The binder covers a mostly helical surface of a phage tail assembly protein from Comamonadaceae, where exposed aromatic and leucine side chains lie beside a lysine and a run of acidic residues. The starting design is a helical minibinder of 91 residues that meets this surface with its first two helices.

Target sequence, possibly one domain of the protein: MKLTLLHPIPVGKTEIASLTFREYTTAGDYLAFDRSGGVSQTIALIANLTGTDEEVIKRLHGGDYKRAKSLADKLLDQDEKDAEGPAAEGEDAGTKK

Starting binder: SLYDEMQRMWRKLRKKLEAVLDALEKARSSGASSSTIARLEARLRRLLRLMRKFIRLKFRLQDAEDSGDSAAIARAAARFSRFLRWLRRNY

Folding the sequences together gives this model.
Amino acid sequence: MKLTLLHPIPVGKTEIASLTFREYTTAGDYLAFDRSGGVSQTIALIANLTGTDEEVIKRLHGGDYKRAKSLADKLLDQDEKDAEGPAAEGEDAGTKK
Amino acid sequence: SLYDEMQRMWRKLRKKLEAVLDALEKARSSGASSSTIARLEARLRRLLRLMRKFIRLKFRLQDAEDSGDSAAIARAAARFSRFLRWLRRNY
């Protein structure tokens, strides 16, 4: 899944203009996600799902951060709908209008 | 507080996840029976399901708080509190 940033983030000589989310979670992701809870946990989740440094994710503008969190929530919903963990997915998860 | 309980329970779930993964690795490398491995795999699947539900309930609580709707906040907090009580009884 791809999120195009409204506010690209400079990194060295280039910029990050989009985030690409994995389509599933792994058990290792859950070991890494919640180091302190709150916003910090959500940043770690987004960083792991996108393969992007946490320091870059911390620099997301507020609107882009909320959109990234929404995509992460949708990913978790897909995993849960399959009920068999990361290897199982439903395609029809609540896409009504 | 609810957030204190959430943090404590999440740490507990992570420790259980580490333990199950370690037990599964050891069982596989030592040639444990297929029934032993299957029980550990079933526990892993259940634990991952609970941890996903935990994160999603946290998202709903955060969204309710962002909305400023006190009724929505109370509902999301109550649902999370019920889940935490269930976890304490079962995990």
């Amino acid at each position: 899944m791809k999120l195009t940033l409204l506010h690209p983030i400079p990194v060295g000589k280039t910029e990050i203009a989009s985030l690409t989310f994995r389509e599933y979670t792994t058990a290792g992701d859950y070991l890494a996600f919640d180091r302190s809870g709150g916003v910090s946990q959500t940043i770690a989740l987004i960083a792991n799902l996108t393969g992007t440094d946490e320091e870059v994710i911390k620099r997301l503008h507020g609107g882009d951060y909320k959109r990234a969190k929404s995509l992460a929530d949708k990913l978790l919903d897909q995993d849960e709908k399959d009920a068999e963990g990361p290897a199982a997915e439903g395609e029809d998860a609540g896409t009504k209008k | 507080s609810l957030y204190d309980e959430m943090q404590r329970m999440w740490r507990k779930l992570r420790k259980k996840l580490e333990a199950v993964l370690d037990a599964l690795e050891k069982a596989r490398s030592s040639g444990a029976s297929s029934s032993t491995i299957a029980r550990l795999e079933a526990r892993l699947r259940r634990l991952l399901r609970l941890m996903r539900k935990f994160i999603r309930l946290k998202f709903r609580l955060q969204d309710a708080e962002d909305s400023g709707d006190s009724a929505a906040i109370a509902r999301a907090a109550a649902r999370f509190s019920r889940f935490l009580r269930w976890l304490r009884r079962n995990y």

Every structure described here, and every gain, loss or lack of change, is a computational estimate rather than a measurement. Each mutant is made from and compared with the baseline, the best design so far. Residues belong to the binder unless identified as the target's.

The mutant R45N+F59W is predicted to be harmless but brings no gain. Position 45 has no stable contact in either form. F59, on helix 2, rests against target T42, K69, A72 and D73; tryptophan hydrogen bonds to that threonine and also reaches target L45 and L76. The site appears to accommodate a larger ring, but the baseline stays.

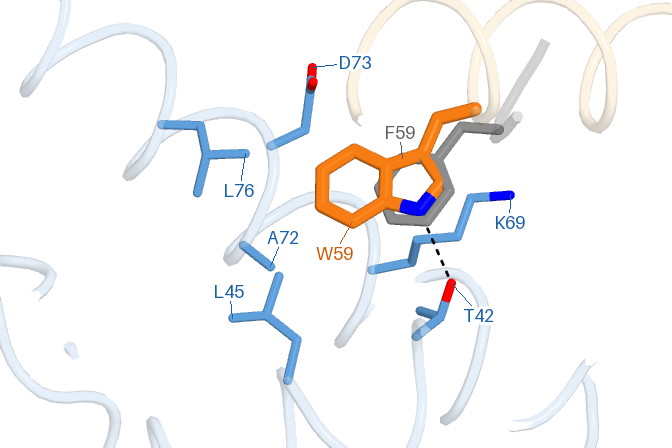
F59W beside target T42, L45, K69, A72, D73 and L76, with the old side chain gray, the new one orange and target residues blue. The close-ups each come from a single predicted structure, whose polar contacts are dashed; only those that persist from model to model count as bonds in the text.

K58L+D63S is computed to be neutral and is not kept. On helix 2, leucine 58 trades a hydrogen bond with target Q41 for contact with target F33, while serine 63 gives up a salt bridge to target K69. The new nonpolar contact may offset the polar losses.

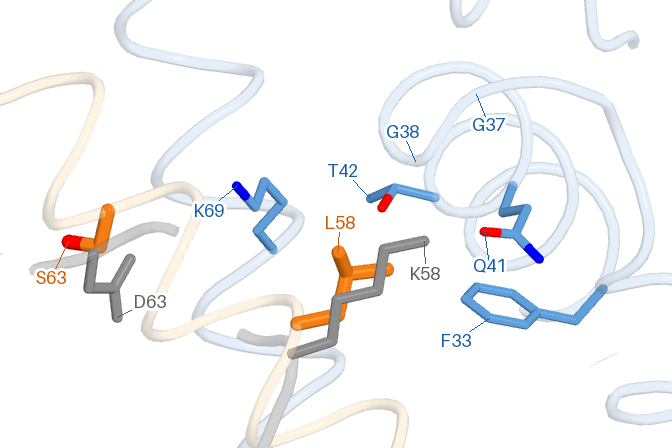
K58L and D63S with target F33, G38, Q41 and K69.

R49Q+R52W is predicted to diminish binding greatly. In the baseline, R49 touches target E80, and R52 lies along target Y30, L76 and D79 while pairing with that same glutamate. The mutant cannot be placed reliably on the target. Removing two positive charges from helix 2, opposite an acidic stretch, is a plausible cause.

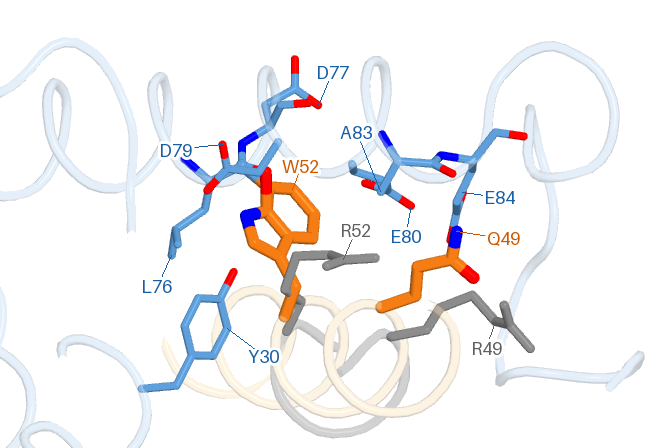
R49Q and R52W with target Y30, L76, D79 and E80.

R52V+R56N is a far poorer predicted binder, with no dependable bound arrangement. Besides losing R52, it removes the arginine one turn along that bridges to target D73 and D77. Valine and asparagine are short and uncharged, so presumably neither can replace these salt bridges.

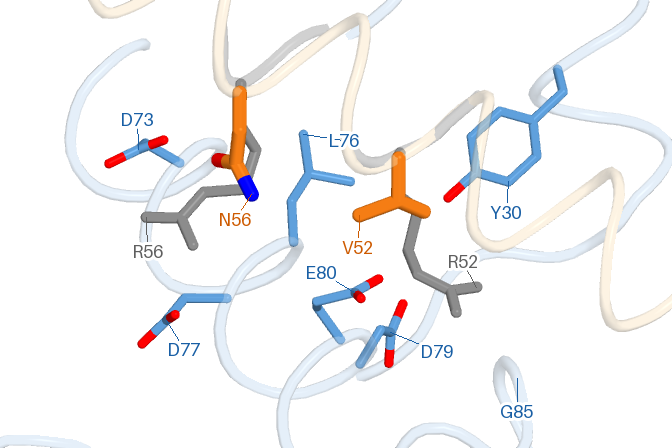
R52V and R56N, overlaid on the baseline pose, with target Y30, D73, L76, D77 and E80.

L44K+K58A comes out ahead in the prediction and becomes the baseline. Position 44, on helix 2, makes no lasting contact before or after. Alanine 58 touches target G37 in place of target G38 and Q41. On helix 1, M6 also reaches that glycine, G37, and Q7 hydrogen bonds to the backbone of target D34 and S36, although I55 on helix 2 loses target F33. The smaller side chain may let the binder settle differently against this loop, but neither edit is tested alone.

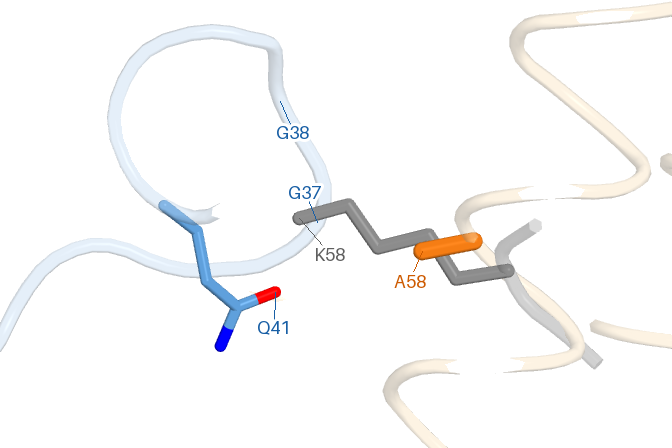
K58A with target G37, G38 and Q41.

L21Y+I55P is computed to be strongly unfavorable, leaving the binding geometry uncertain. L21 on helix 1 normally meets target A27, and I55 sits against target Y30 and L76. Proline probably distorts helix 2 in the middle of the interface, and tyrosine may be too bulky at position 21.

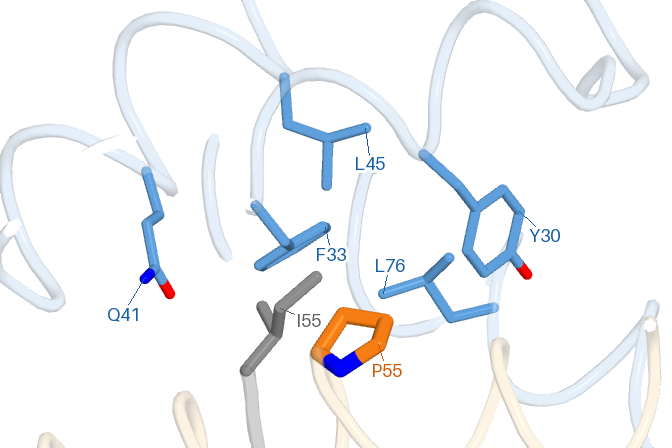
I55P with target Y30, F33, Q41, L45 and L76.

R56N+R60M is predicted to be very harmful, and no convincing complex emerges. Both helix 2 arginines pair with target D73 in the baseline, and R56 also pairs with target D77. Both mutants containing R56N fare badly, which suggests that these aspartates need a positive partner, though each mutant carries a second edit.

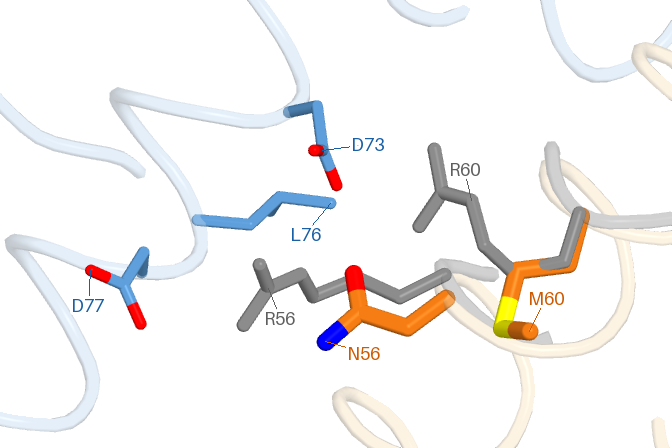
R56N and R60M, overlaid on the baseline pose, with target D73, L76 and D77.

L48F+M51Q comes out far behind in the prediction, without a trustworthy placement. L48 and M51, on helix 2, together cover target Y30, and L48 also meets target A27. A rigid ring may crowd this patch, while a polar amide would cover it less well than methionine.

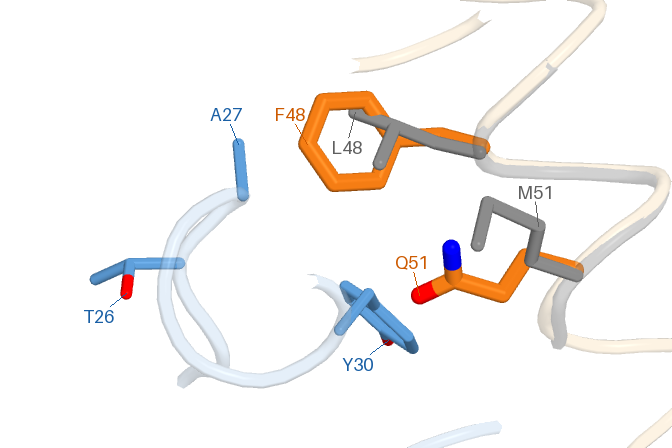
L48F and M51Q, overlaid on the baseline pose, with target T26, A27 and Y30.

W10I+L48I is a poorer predicted binder and is set aside. On helix 1, isoleucine 10 retains target F33 and D34 but loses target Y30, S36 and a hydrogen bond to the target F33 backbone. Position 48 keeps its partners. F54 and I55 gain contact with target F33, while M6 and R49 lose contacts. Isoleucine branches close to the backbone and may suit either helical site poorly.

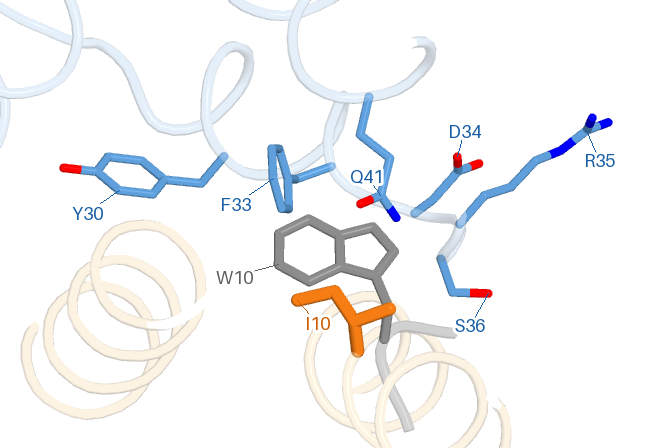
W10I with target Y30, F33, D34 and S36.

L48M+A58Y is predicted to boost binding, and both edits are carried forward. Methionine preserves the contacts with target A27 and Y30. Where alanine touched only target G37, tyrosine lies against target F33 and G38 and hydrogen bonds to the latter's backbone. I55 regains target F33, L17 reaches target A27, Q7 switches its hydrogen bonding to target Q41, and M6 disengages. Fuller burial of target F33 is a reasonable explanation, although the flexible methionine may contribute.

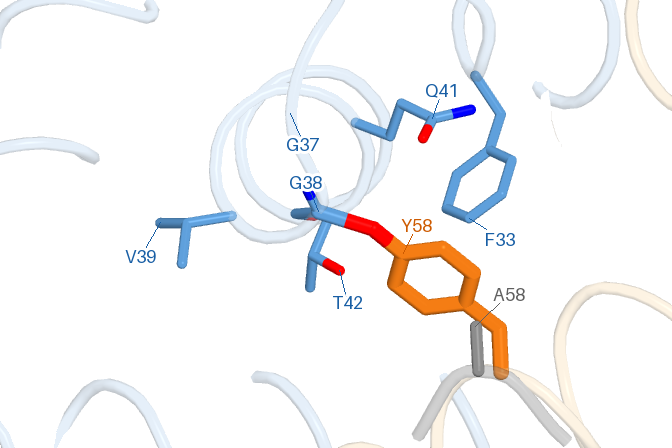
A58Y with target F33, G37, G38 and Q41.

For R14K+F59A, the computed effect is strongly unfavorable, and the bound position is unresolved. R14 on helix 1 lies over target L31 and pairs with target D34. Lysine keeps that charge, whereas alanine removes the ring between target T42, K69, A72 and D73. The vacated space seems the likelier problem, but the edits are not separated.

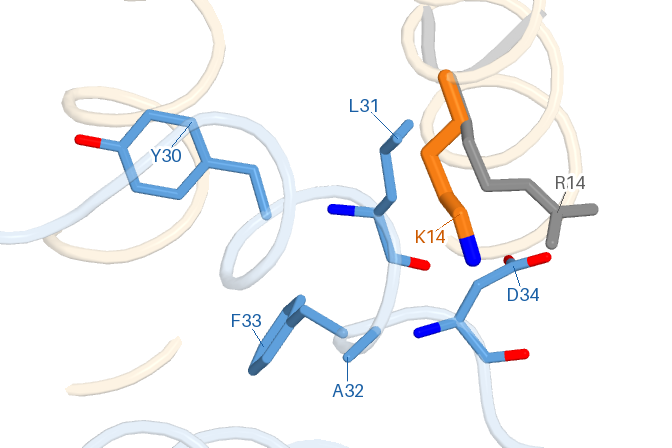
R14K, overlaid on the baseline pose, with target Y30, L31, F33 and D34.

R52I+F54L is predicted to diminish binding sharply and gives no reliable complex. F54 has no persistent target contact in this baseline, whereas R52 hydrogen bonds to target Y30 and pairs with target E80. Tryptophan, valine and isoleucine at position 52 all accompany large losses, suggesting that nonpolar bulk cannot substitute for arginine's reach and charge.

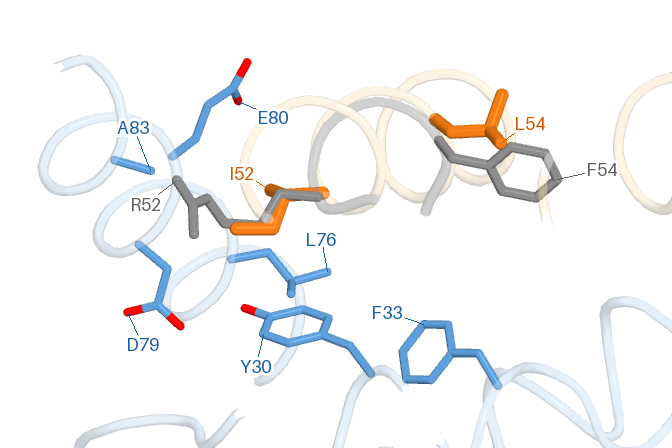
R52I and F54L with target Y30, F33, L76, D79 and E80.

W10L+Q62E is a better predicted binder and becomes the baseline. Leucine 10 rests on target F33 and Q41, giving up tryptophan's backbone hydrogen bond and its contacts with target Y30 and D34. On helix 2, glutamate 62 keeps a hydrogen bond to target T42 and turns the one with target K69 into a salt bridge. R49 loses its pairing with target E84. The gain may come from the new charge pair, the fit of leucine, or both; tryptophan itself appears dispensable.

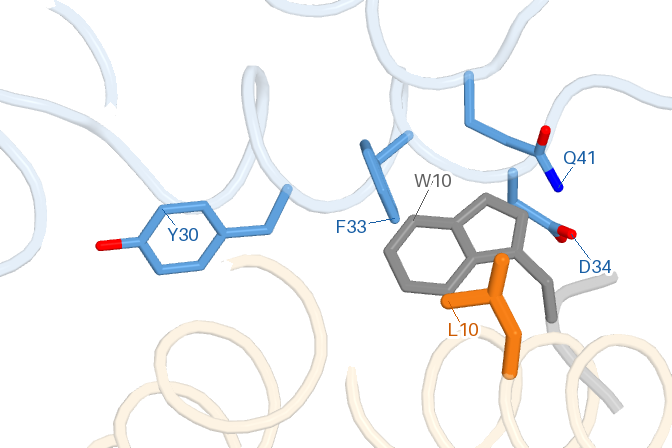
W10L with target Y30, F33, D34 and Q41.

R11Q+R49K comes out level in the prediction, so the baseline stands. Glutamine gives the previously unengaged position 11, on helix 1, a hydrogen bond to target D34, and lysine 49 adds a salt bridge to an existing contact with target E80. Such polar interactions may barely repay the cost of displacing water.

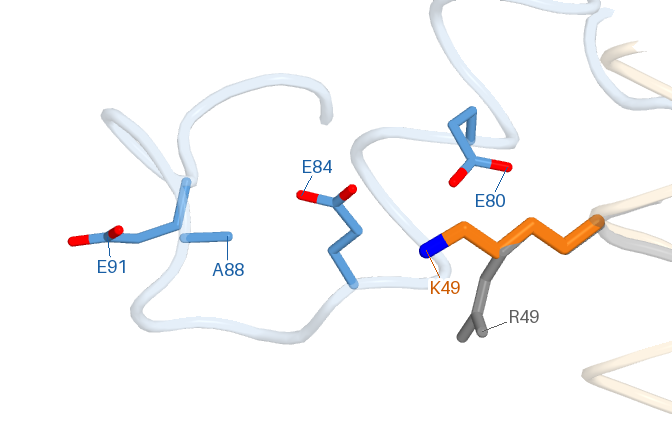
R49K with target E80, E84, A88 and E91.

E18K+F83H is predicted to be harmless, with no advantage, and is not retained. Position 18 on helix 1 touches target L31 with either charge, and position 83 on helix 3 makes no steady contact. L17 picks up target Y30 and I55 picks up target L45, to no evident benefit.

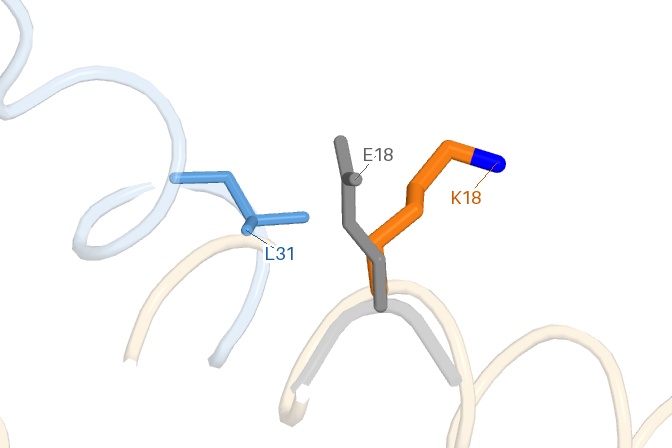
E18K with target L31.

M48E+F59Y is computed to be highly unfavorable, with no well-defined docking. Glutamate puts a charge where methionine covered target A27 and Y30, and tyrosine adds a hydroxyl to the ring beside target T42 and A72. Since tryptophan is tolerated at position 59, burying the charge is the more likely fault, though the hydroxyl cannot be excluded.

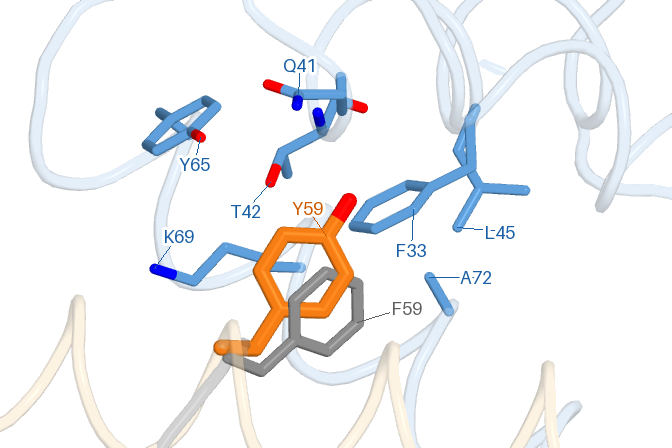
F59Y, overlaid on the baseline pose, with target T42, L45, Y65, K69 and A72.

L17Q+M48I comes out far behind in the prediction and cannot be positioned with confidence. L17 on helix 1 covers target A27 and L31, next to the patch under M48. Glutamine probably weakens this nonpolar cluster, and isoleucine 48 again appears in a losing mutant.

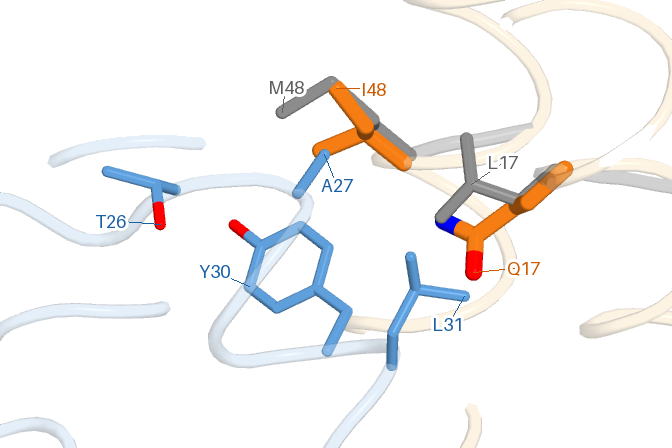
L17Q and M48I, overlaid on the baseline pose, with target T26, A27, Y30 and L31.

The best design overall carries W10L+L44K+L48M+K58Y+Q62E. It is a far better predicted binder than the starting design, and its interface is modelled with confidence.

Final binder: SLYDEMQRMLRKLRKKLEAVLDALEKARSSGASSSTIARLEARKRRLMRLMRKFIRLYFRLEDAEDSGDSAAIARAAARFSRFLRWLRRNY

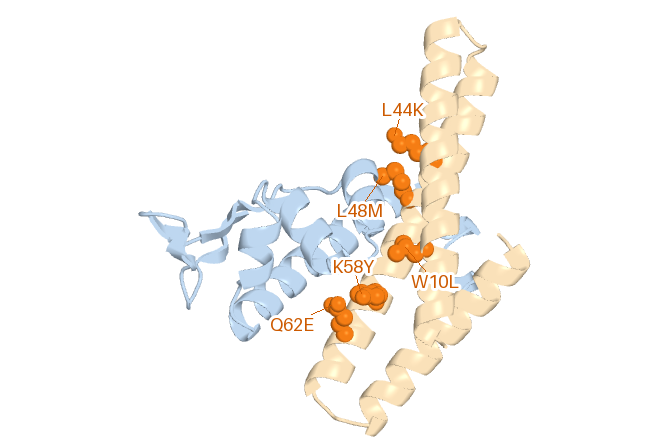
The final complex, with the target pale blue, the binder pale orange and side chains that differ from the start as orange spheres.

The predictions favor a binder that covers target A27, Y30, L31, F33 and L76 with largely nonpolar side chains: L10, L17 and L21 from helix 1, and M48, M51, F54, I55 and Y58 from helix 2. Position 59 suits phenylalanine or tryptophan, lodged between target T42 and A72. Around this core they favor complementary charges, with arginines at 52, 56 and 60 facing target E80, D77 and D73, R14 facing target D34, and an acidic residue at 62 facing target K69. Positions 11, 18 and 63 appear more permissive, and 49 accepts lysine.

Because the edits come in pairs, these preferences are inferences. With that caution, the predictions argue against stripping the arginines that face the target's acidic helix, placing polar or charged groups at 17, 48 or 51, using isoleucine or phenylalanine at 48, removing the ring at 59, or interrupting helix 2 with proline.